The target is an ASCH domain-containing protein from the Parcubacteria group: MLYKKPKNTDKYVWTNHVAGKMGYYRISESLVKRVVRFPKRVEKGIAPGTTACMQLAGSKKHPTEIWVMFQEVGKEPTSNPQFSIINYQQKKKIITAWRYPGISPIGEPIPIPDDILAEIELAQD

The starting binder is an antibody Fv, its heavy and light chains each numbered sequentially: VH: EVTLKESGPALVKPTQTLTLTCTFSGFSDSIDEDILGWIRQPPGKALEWLANIDWDNKKYYNPSLKNRLTISKDTSKNQVVLTMTNMDPVDTATYYCARLESISRQVWGQGTMVTVSS VL: DIQMTQSPSSLSASVGDRVTITCLASEDIIYTLAWYQQKPGKAPKLLIYAANRLQSGVPSRFSGSGSGTDYTLTISSLQPEDFATYYCQQYDEFSWTFGGGTKVEIK

Backbone model:
């Protein structure tokens, strides 16, 4: 299957890293959007200023998790002092995504693969 | 400012088809990326979900009403449309449209009252 | 489809009371539960999502809890502006279900 980075839109910015992980884990653009918009879990991400969201996948007997880590990016609120419209111009930068083969415990660190963790630490700086 | 405005007839006769349009204004972003939906509420009664359309144009309908409902969107006009066939007096309700960027980022219209009577 | 059973259907309470409202789902919805407040003539307002996450701008006296099929909304100290009707909603899929509602009235 030929994998391509999704097009950036008004709401999403895609990284080359996440494009590679989406291909590896077979996570579609639509599935990433479902995870970040309607998560079953929301956790702090491992990098500063990031959020990690989870959705279930697999079957009831063999459940898996899909995780997506993103960062809010965009302009500061500028022309309107109302709190309710501040977020209209912000985008989600999709940093990474992965599948976890099971159900991770609530209250424990998010189940980020070691290779992804290393790649994120190398990209910082 | 982002706003949602439901439009359609206030009065419908039994057996007629209801068409409701929700228009989104004040946009800096496309409705293509969001969940667009319709919910109704009969006077004094509970909220009832009717239909959603997602960013892949996949459509979701309340199973008890699915044979009567059609949802569609027109991104160029920033509209979502609900059609409900074979209206009956029990369908008298306030009809809301809603736009969800995510579960925590929702905007609902003010609602439009539709009365079904002979 | 997923049925939501909300209880009680109504309750009377005084300012300062602790109020608890329960929703039971017909199957495990895994935290995909929202709570809404609705005042007469107005669209519903989101209070809580993901079972226990407080929406921005909602007072901390509102809290959500539960897992699996059993979910609870708690108002720790009822205020005059809290007299309203409350709805739960499951959103496990994009095919949603609302509970029957709980009307909270002043005593």
């Amino acid at each position: 299957m030929l994998y391509k980075k999704p097009k950036n839109t008004d709401k999403y910015v895609w990284t080359n890293h996440v494009a590679g992980k989406m291909g590896y884990y077979r996570i579609s653009e639509s599935l990433v959007k479902r995870v970040v918009r309607f998560p079953k879990r929301v956790e702090k991400g491992i990098a500063p200023g990031t959020t990690a969201c989870m959705q279930l996948a697999g079957s009831k007997k063999h459940p898996t998790e899909i995780w997506v880590m993103f960062q809010e990016v965009g302009k500061e609120p500028t022309s309107n002092p109302q709190f309710s419209i501040i977020n209209y111009q912000q985008k989600k930068k999709i940093i990474t995504a992965w599948r976890y083969p099971g159900i991770s415990p609530i209250g424990e660190p998010i189940p980020i693969p070691d290779d992804i963790l290393a790649e994120i630490e190398l990209a910082q700086d | 400012e982002v706003t949602l405005k439901e439009s359609g007839p206030a009065l419908v006769k039994p057996t007629q088809t209801l068409t409701l349009t929700c228009t989104f204004s004040g946009f800096s972003d496309s409705i293509d990326e969001d969940i667009l939906g319709w919910i109704r509420q009969p006077p004094g009664k509970a909220l009832e979900w009717l239909a959603n359309i997602d960013w892949d144009n996949k459509k979701y309908y309340n199973p008890s009403l699915k044979n009567r409902l059609t949802i569609s969107k027109d991104t160029s006009k920033n509209q979502v449309v609900l059609t409900m066939t074979n209206m009956d007096p029990v369908d008298t309700a306030t009809y809301y449209c809603a736009r969800l960027e995510s579960i925590s980022r929702q905007v609902w219209g003010q609602g439009t009252m539709v009365t079904v009577s002979s | 489809d997923i049925q939501m059973t909300q209880s009680p259907s109504s309750l009377s309470a005084s300012v300062g009371d602790r109020v608890t409202i329960t929703c039971l789902a017909s199957e495990d919805i895994i935290y995909t539960l929202a709570w809404y407040q609705q005042k007469p003539g107005k669209a519903p307002k989101l209070l809580i999502y993901a079972a226990n996450r407080l929406q921005s701008g909602v007072p901390s006296r509102f809290s959500g809890s539960g897992s699996g099929t059993d979910y609870t909304l708690t108002i720790s100290s009822l205020q005059p502006e809290d007299f309203a009707t409350y709805y739960c909603q499951q959103y496990d899929e994009f095919s949603w279900t609302f509970g029957g509602g709980t009307k909270v009235e002043i005593k």

The site is basic: target K11, K33, R34, R37 and K40 accompany the hydrophobic F38, V42 and I106. The Fv meets the charges with acidic loop residues, gathers nonpolar side chains around target F38, and hydrogen-bonds to target R37 through CDR-H3. Every structure and binding effect here is computed rather than measured.

The first step, heavy D56->S / heavy S102->Y, is predicted to destabilize the complex severely. Originally, heavy D56 hydrogen-bonds to target S30 and heavy S102 rests against target R37. The variant cannot be placed reliably, so its contacts offer no explanation. The start remains the incumbent, the best design so far.

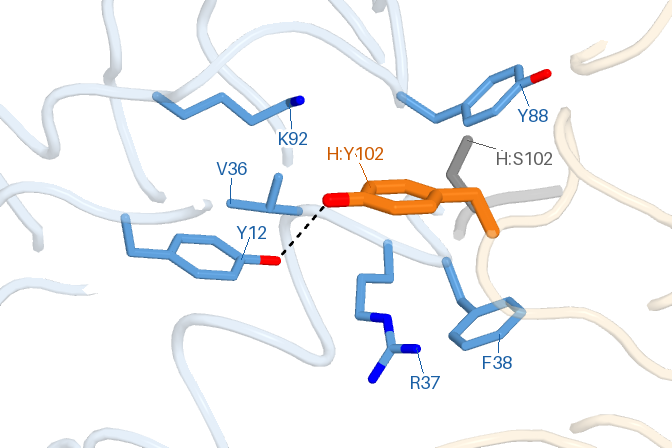
Heavy S102->Y near target R37, F38 and K92, with the old side chain gray, the new orange and target residues blue. The close-ups each come from a single predicted structure, whose polar contacts are dashed; the text follows the consensus of the predictions, so the two can differ.

With light Y31->L / light R53->F, the Fv is more likely to bind, by the model. Leucine keeps tyrosine's contact with target I106. Phenylalanine gives up arginine's hydrogen bond to the target V42 backbone but lies against V42 and E43. Shedding a positive charge may suit this basic site, though neither swap is isolated. The pose shifts, bringing light A50 onto target V42, and heavy E101 replaces heavy D34 in a salt bridge to target K11. Both swaps carry forward.

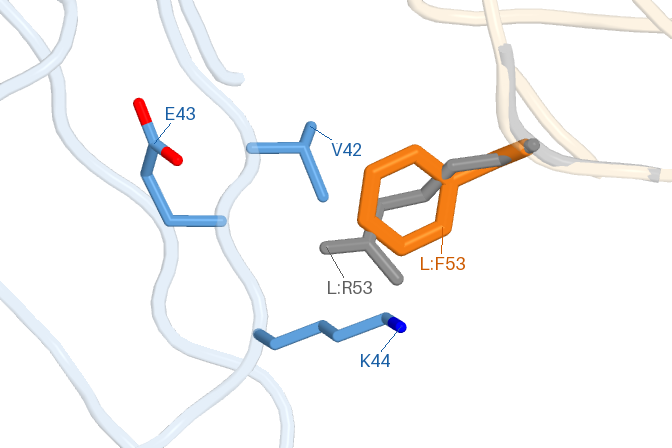
Light R53->F beside target V42, E43 and K44, with the old binder superposed on the new pose.

Next, heavy S102->T / light D92->E is predicted to destabilize the complex. Threonine meets target R37 as serine does, while the longer light-chain acid trades its salt bridge with target K40 for a backbone hydrogen bond. Neither change clearly accounts for the loss.

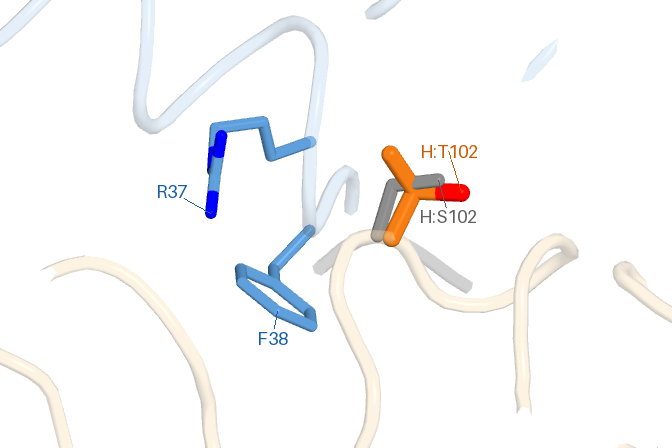
Heavy S102->T with target R37 and F38.

Heavy D34->E / light T32->S makes binding much less likely, by the model. In the incumbent, heavy D34 pairs with target R37 and light T32 leans on target K40; both replacements only graze those partners. Side-chain length and shape appear to matter even when the chemistry is conserved.

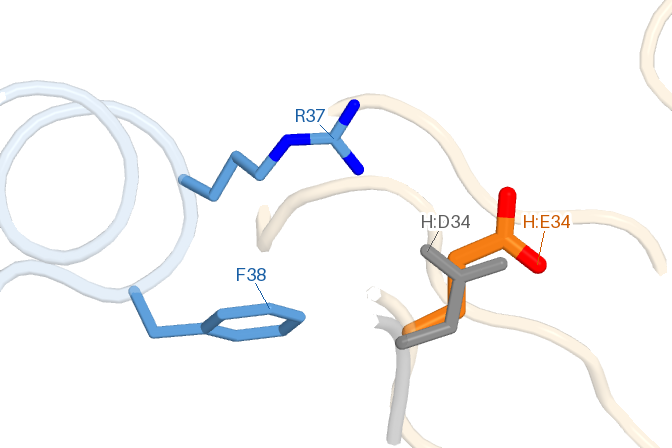
Heavy D34->E near target R37 and F38.

Light I30->N / light D92->P leaves predicted stability about the same, and the incumbent stays. Asparagine takes over isoleucine's contact with target I106. Proline loses the salt bridge to target K40, but neighbouring light E93 forms one, plausibly compensating.

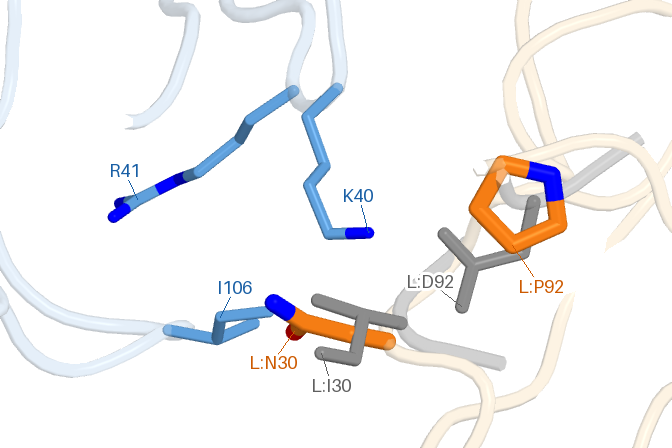
Light I30->N / light D92->P with target K40, R41 and I106.

After light T32->S / light F53->M, the model finds the Fv less likely to bind. Serine, lacking threonine's methyl, again scarcely reaches target K40. Methionine keeps target V42 but not E43, suggesting that a flexible chain covers this strand less well than a flat ring.

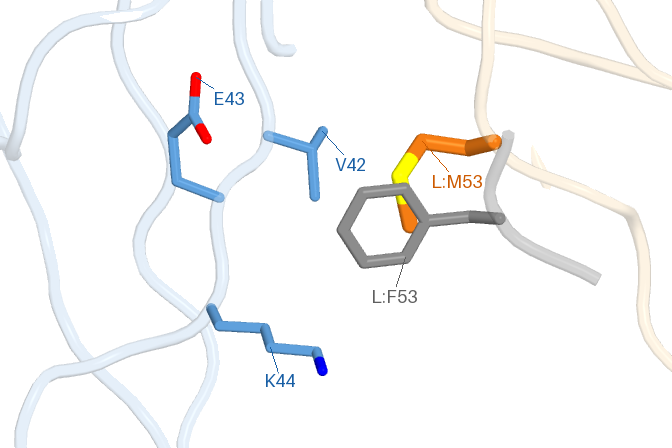
Light F53->M beside target V42, E43 and K44.

For heavy E101->R / light D92->A, the prediction is a large destabilization. The incumbent's two acids pair with target K11 and K40 respectively. No trustworthy pose emerges for the variant, but removing both and adding a cation to face a basic surface is a likely cause.

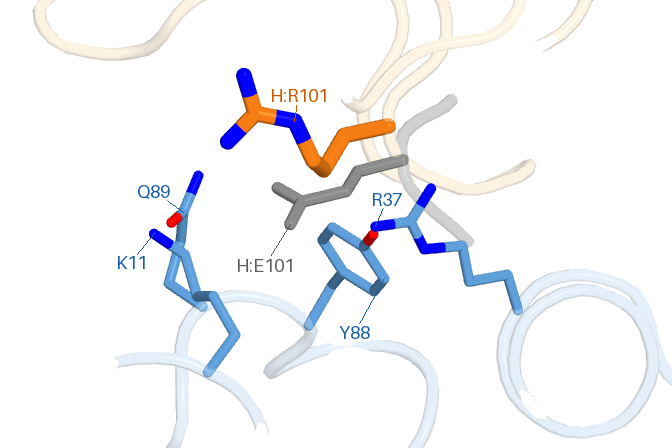
Heavy E101->R among target K11, R37 and Y88.

Heavy S102->D / light L31->Y lowers the modelled likelihood of binding. Aspartate stays against target R37 and adds a salt bridge to target K92, and tyrosine still touches target I106, but light F53 slips off target E43. An extra charge pair does not guarantee a net gain.

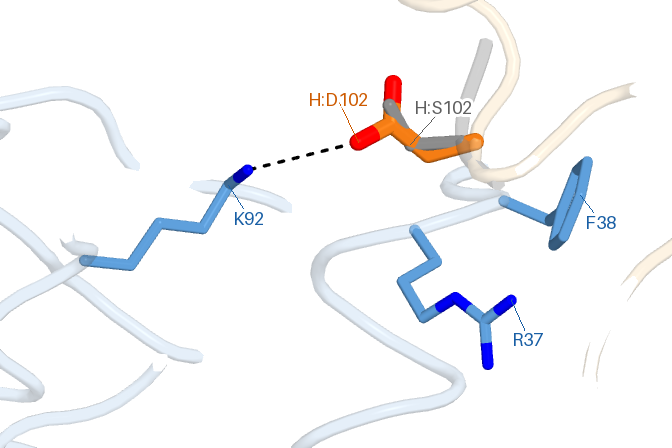
Heavy S102->D with target R37, F38 and K92.

The next step, light I30->V / light F53->R, is predicted to destabilize the complex strongly. Light residue 30 moves from target I106 to K40, arginine holds target V42 without E43, and light A50 leaves V42. Several starting heavy-chain polar contacts return without rescuing the design, consistent with a preference for the ring at light 53.

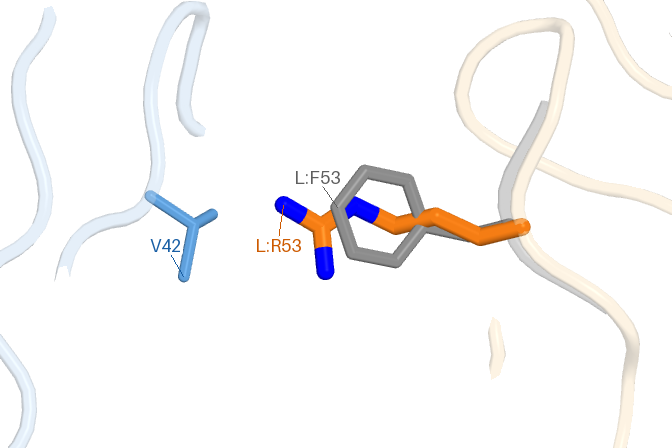
Light F53->R at target V42, with the old binder overlaid on the new pose.

With light S56->M / light F94->Y, binding is about as likely as before, by the model, and neither swap is kept. Light residue 56 stays peripheral, brushing target I85 instead of P77. Tyrosine loses phenylalanine's contact with target F38 and finds no lasting substitute, so that contact may be dispensable.

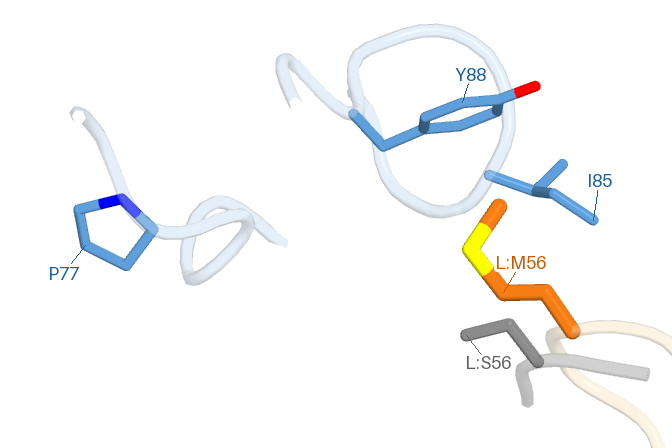
Light S56->M near target P77, I85 and Y88.

Heavy E101->D / light L31->Y leaves the Fv far less likely to bind, by the model. The glutamate has a salt bridge to target K11 and a backbone hydrogen bond with target R37, while the leucine meets target I106. A shorter acid might not reach the lysine, but without a dependable pose this is conjecture.

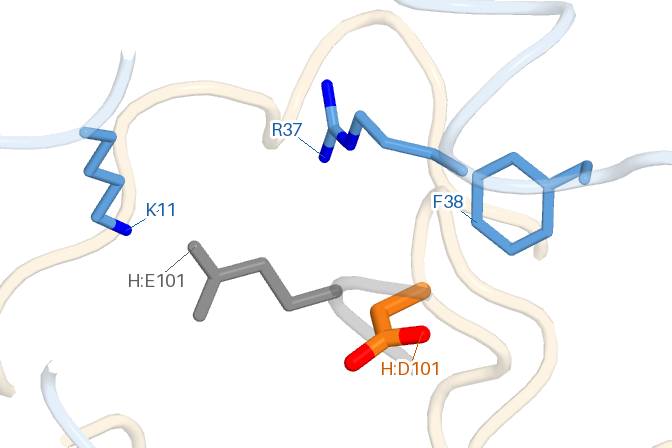
Heavy E101->D near target K11, R37 and F38, with the variant superposed on the earlier pose.

Heavy W55->Y / light L31->T is predicted to stabilize the complex. Tyrosine retains tryptophan's contacts with target R34 and F38. Threonine exchanges leucine's contact with target I106 for a hydrogen bond to the target K40 backbone. As the pose adjusts, that lysine gains a backbone hydrogen bond with light D92 and a salt bridge with light E93, while light S67 covers target I106. This network may explain the gain, although the heavy swap could contribute. The pair joins the incumbent.

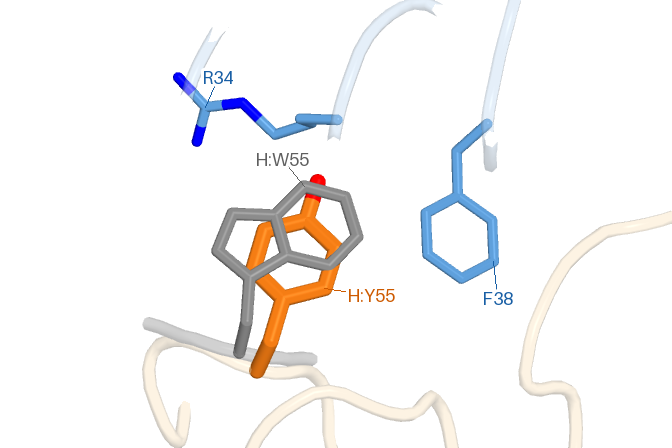
Heavy W55->Y with target R34 and F38.

By the model, heavy I35->E / light T32->P makes binding less likely. Glutamate still touches target F38, but puts a charge where isoleucine offers a nonpolar surface. Proline only skims target P39 and K40, giving up threonine's packing, and light E93 loses its salt bridge.

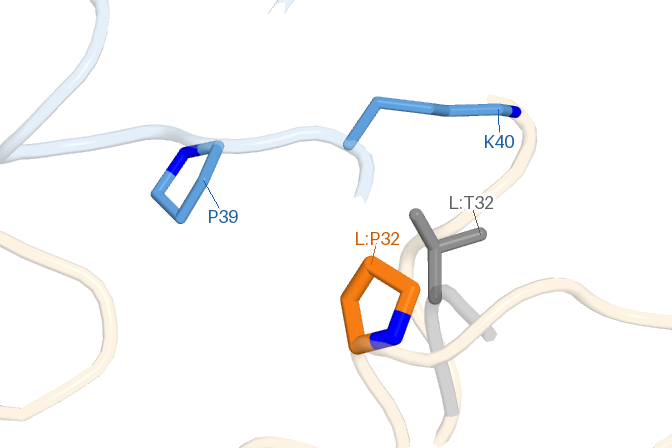
Light T32->P beside target P39 and K40.

Heavy S102->D / light T31->Y is expected to destabilize the complex. Aspartate again reaches target K92. Tyrosine returns to target I106 in place of threonine's hydrogen bond, and light S67 and light E93 lose their recently gained contacts, which may outweigh the added salt bridge.

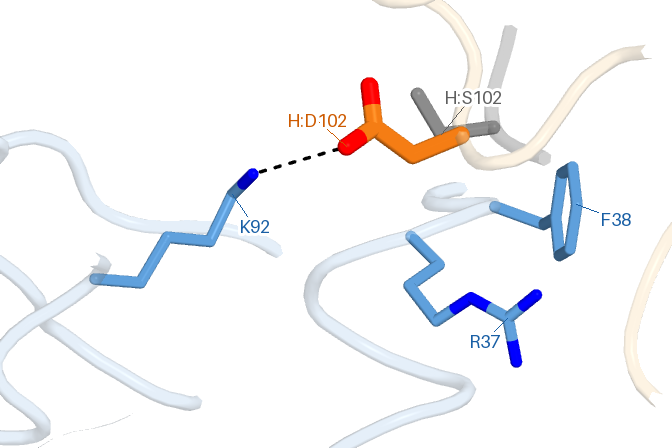
Heavy S102->D amid target R37, F38 and K92.

Light A50->M / light F53->V brings a steep drop in predicted stability. Methionine extends alanine's contact from target V42 to P39, but valine leaves target V42 and E43 and hardly reaches target F83. Light T31 and light E93 also lose their bonds to target K40, suggesting that the light chain is seated less well.

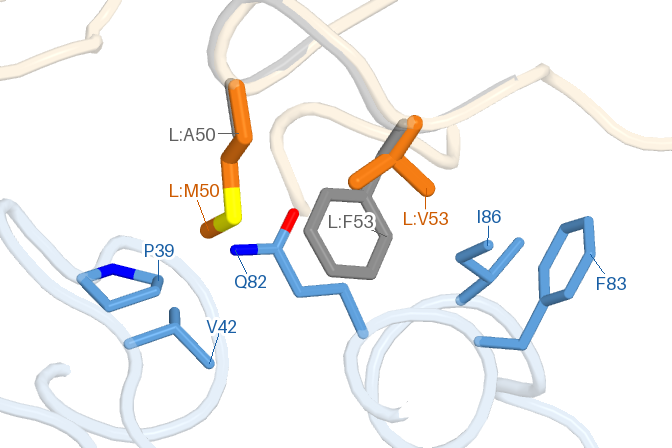
Light A50->M / light F53->V near target P39, V42 and F83, with the old binder overlaid on the new pose.

The best design overall carries heavy W55->Y / light Y31->T / light R53->F and is far more likely to bind than the start, by the model, with a confidently predicted interface: VH: EVTLKESGPALVKPTQTLTLTCTFSGFSDSIDEDILGWIRQPPGKALEWLANIDYDNKKYYNPSLKNRLTISKDTSKNQVVLTMTNMDPVDTATYYCARLESISRQVWGQGTMVTVSS VL: DIQMTQSPSSLSASVGDRVTITCLASEDIITTLAWYQQKPGKAPKLLIYAANFLQSGVPSRFSGSGSGTDYTLTISSLQPEDFATYYCQQYDEFSWTFGGGTKVEIK

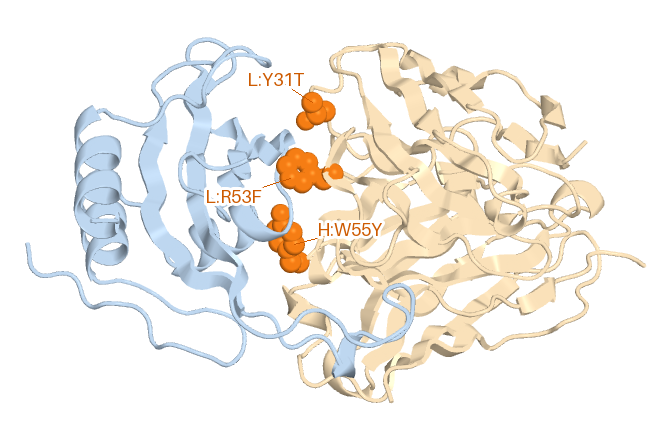
The final complex, target pale blue and binder pale orange, with side chains that differ from the start as orange spheres.

The predictions favor acids of suitable reach against this target's basic residues: heavy D29 and E101 at target K11, heavy E33 and D34 at target R37, heavy D56 at target R34, and light D92 or E93 at target K40. Threonines at light 31 and 32 supply a hydrogen bond and packing at that last lysine. Target F38 suits nonpolar or aromatic partners such as heavy I35 and Y55, while target V42 and E43 suit a ring at light 53 beside a small light A50.

Because every swap comes paired, individual preferences remain inferences. On that footing, the predictions favor keeping serine at heavy 102 and avoiding arginine at heavy 101 or light 53, changes in acid length at heavy 34 or 101, a charge at heavy 35, and a bulky tyrosine at light 31.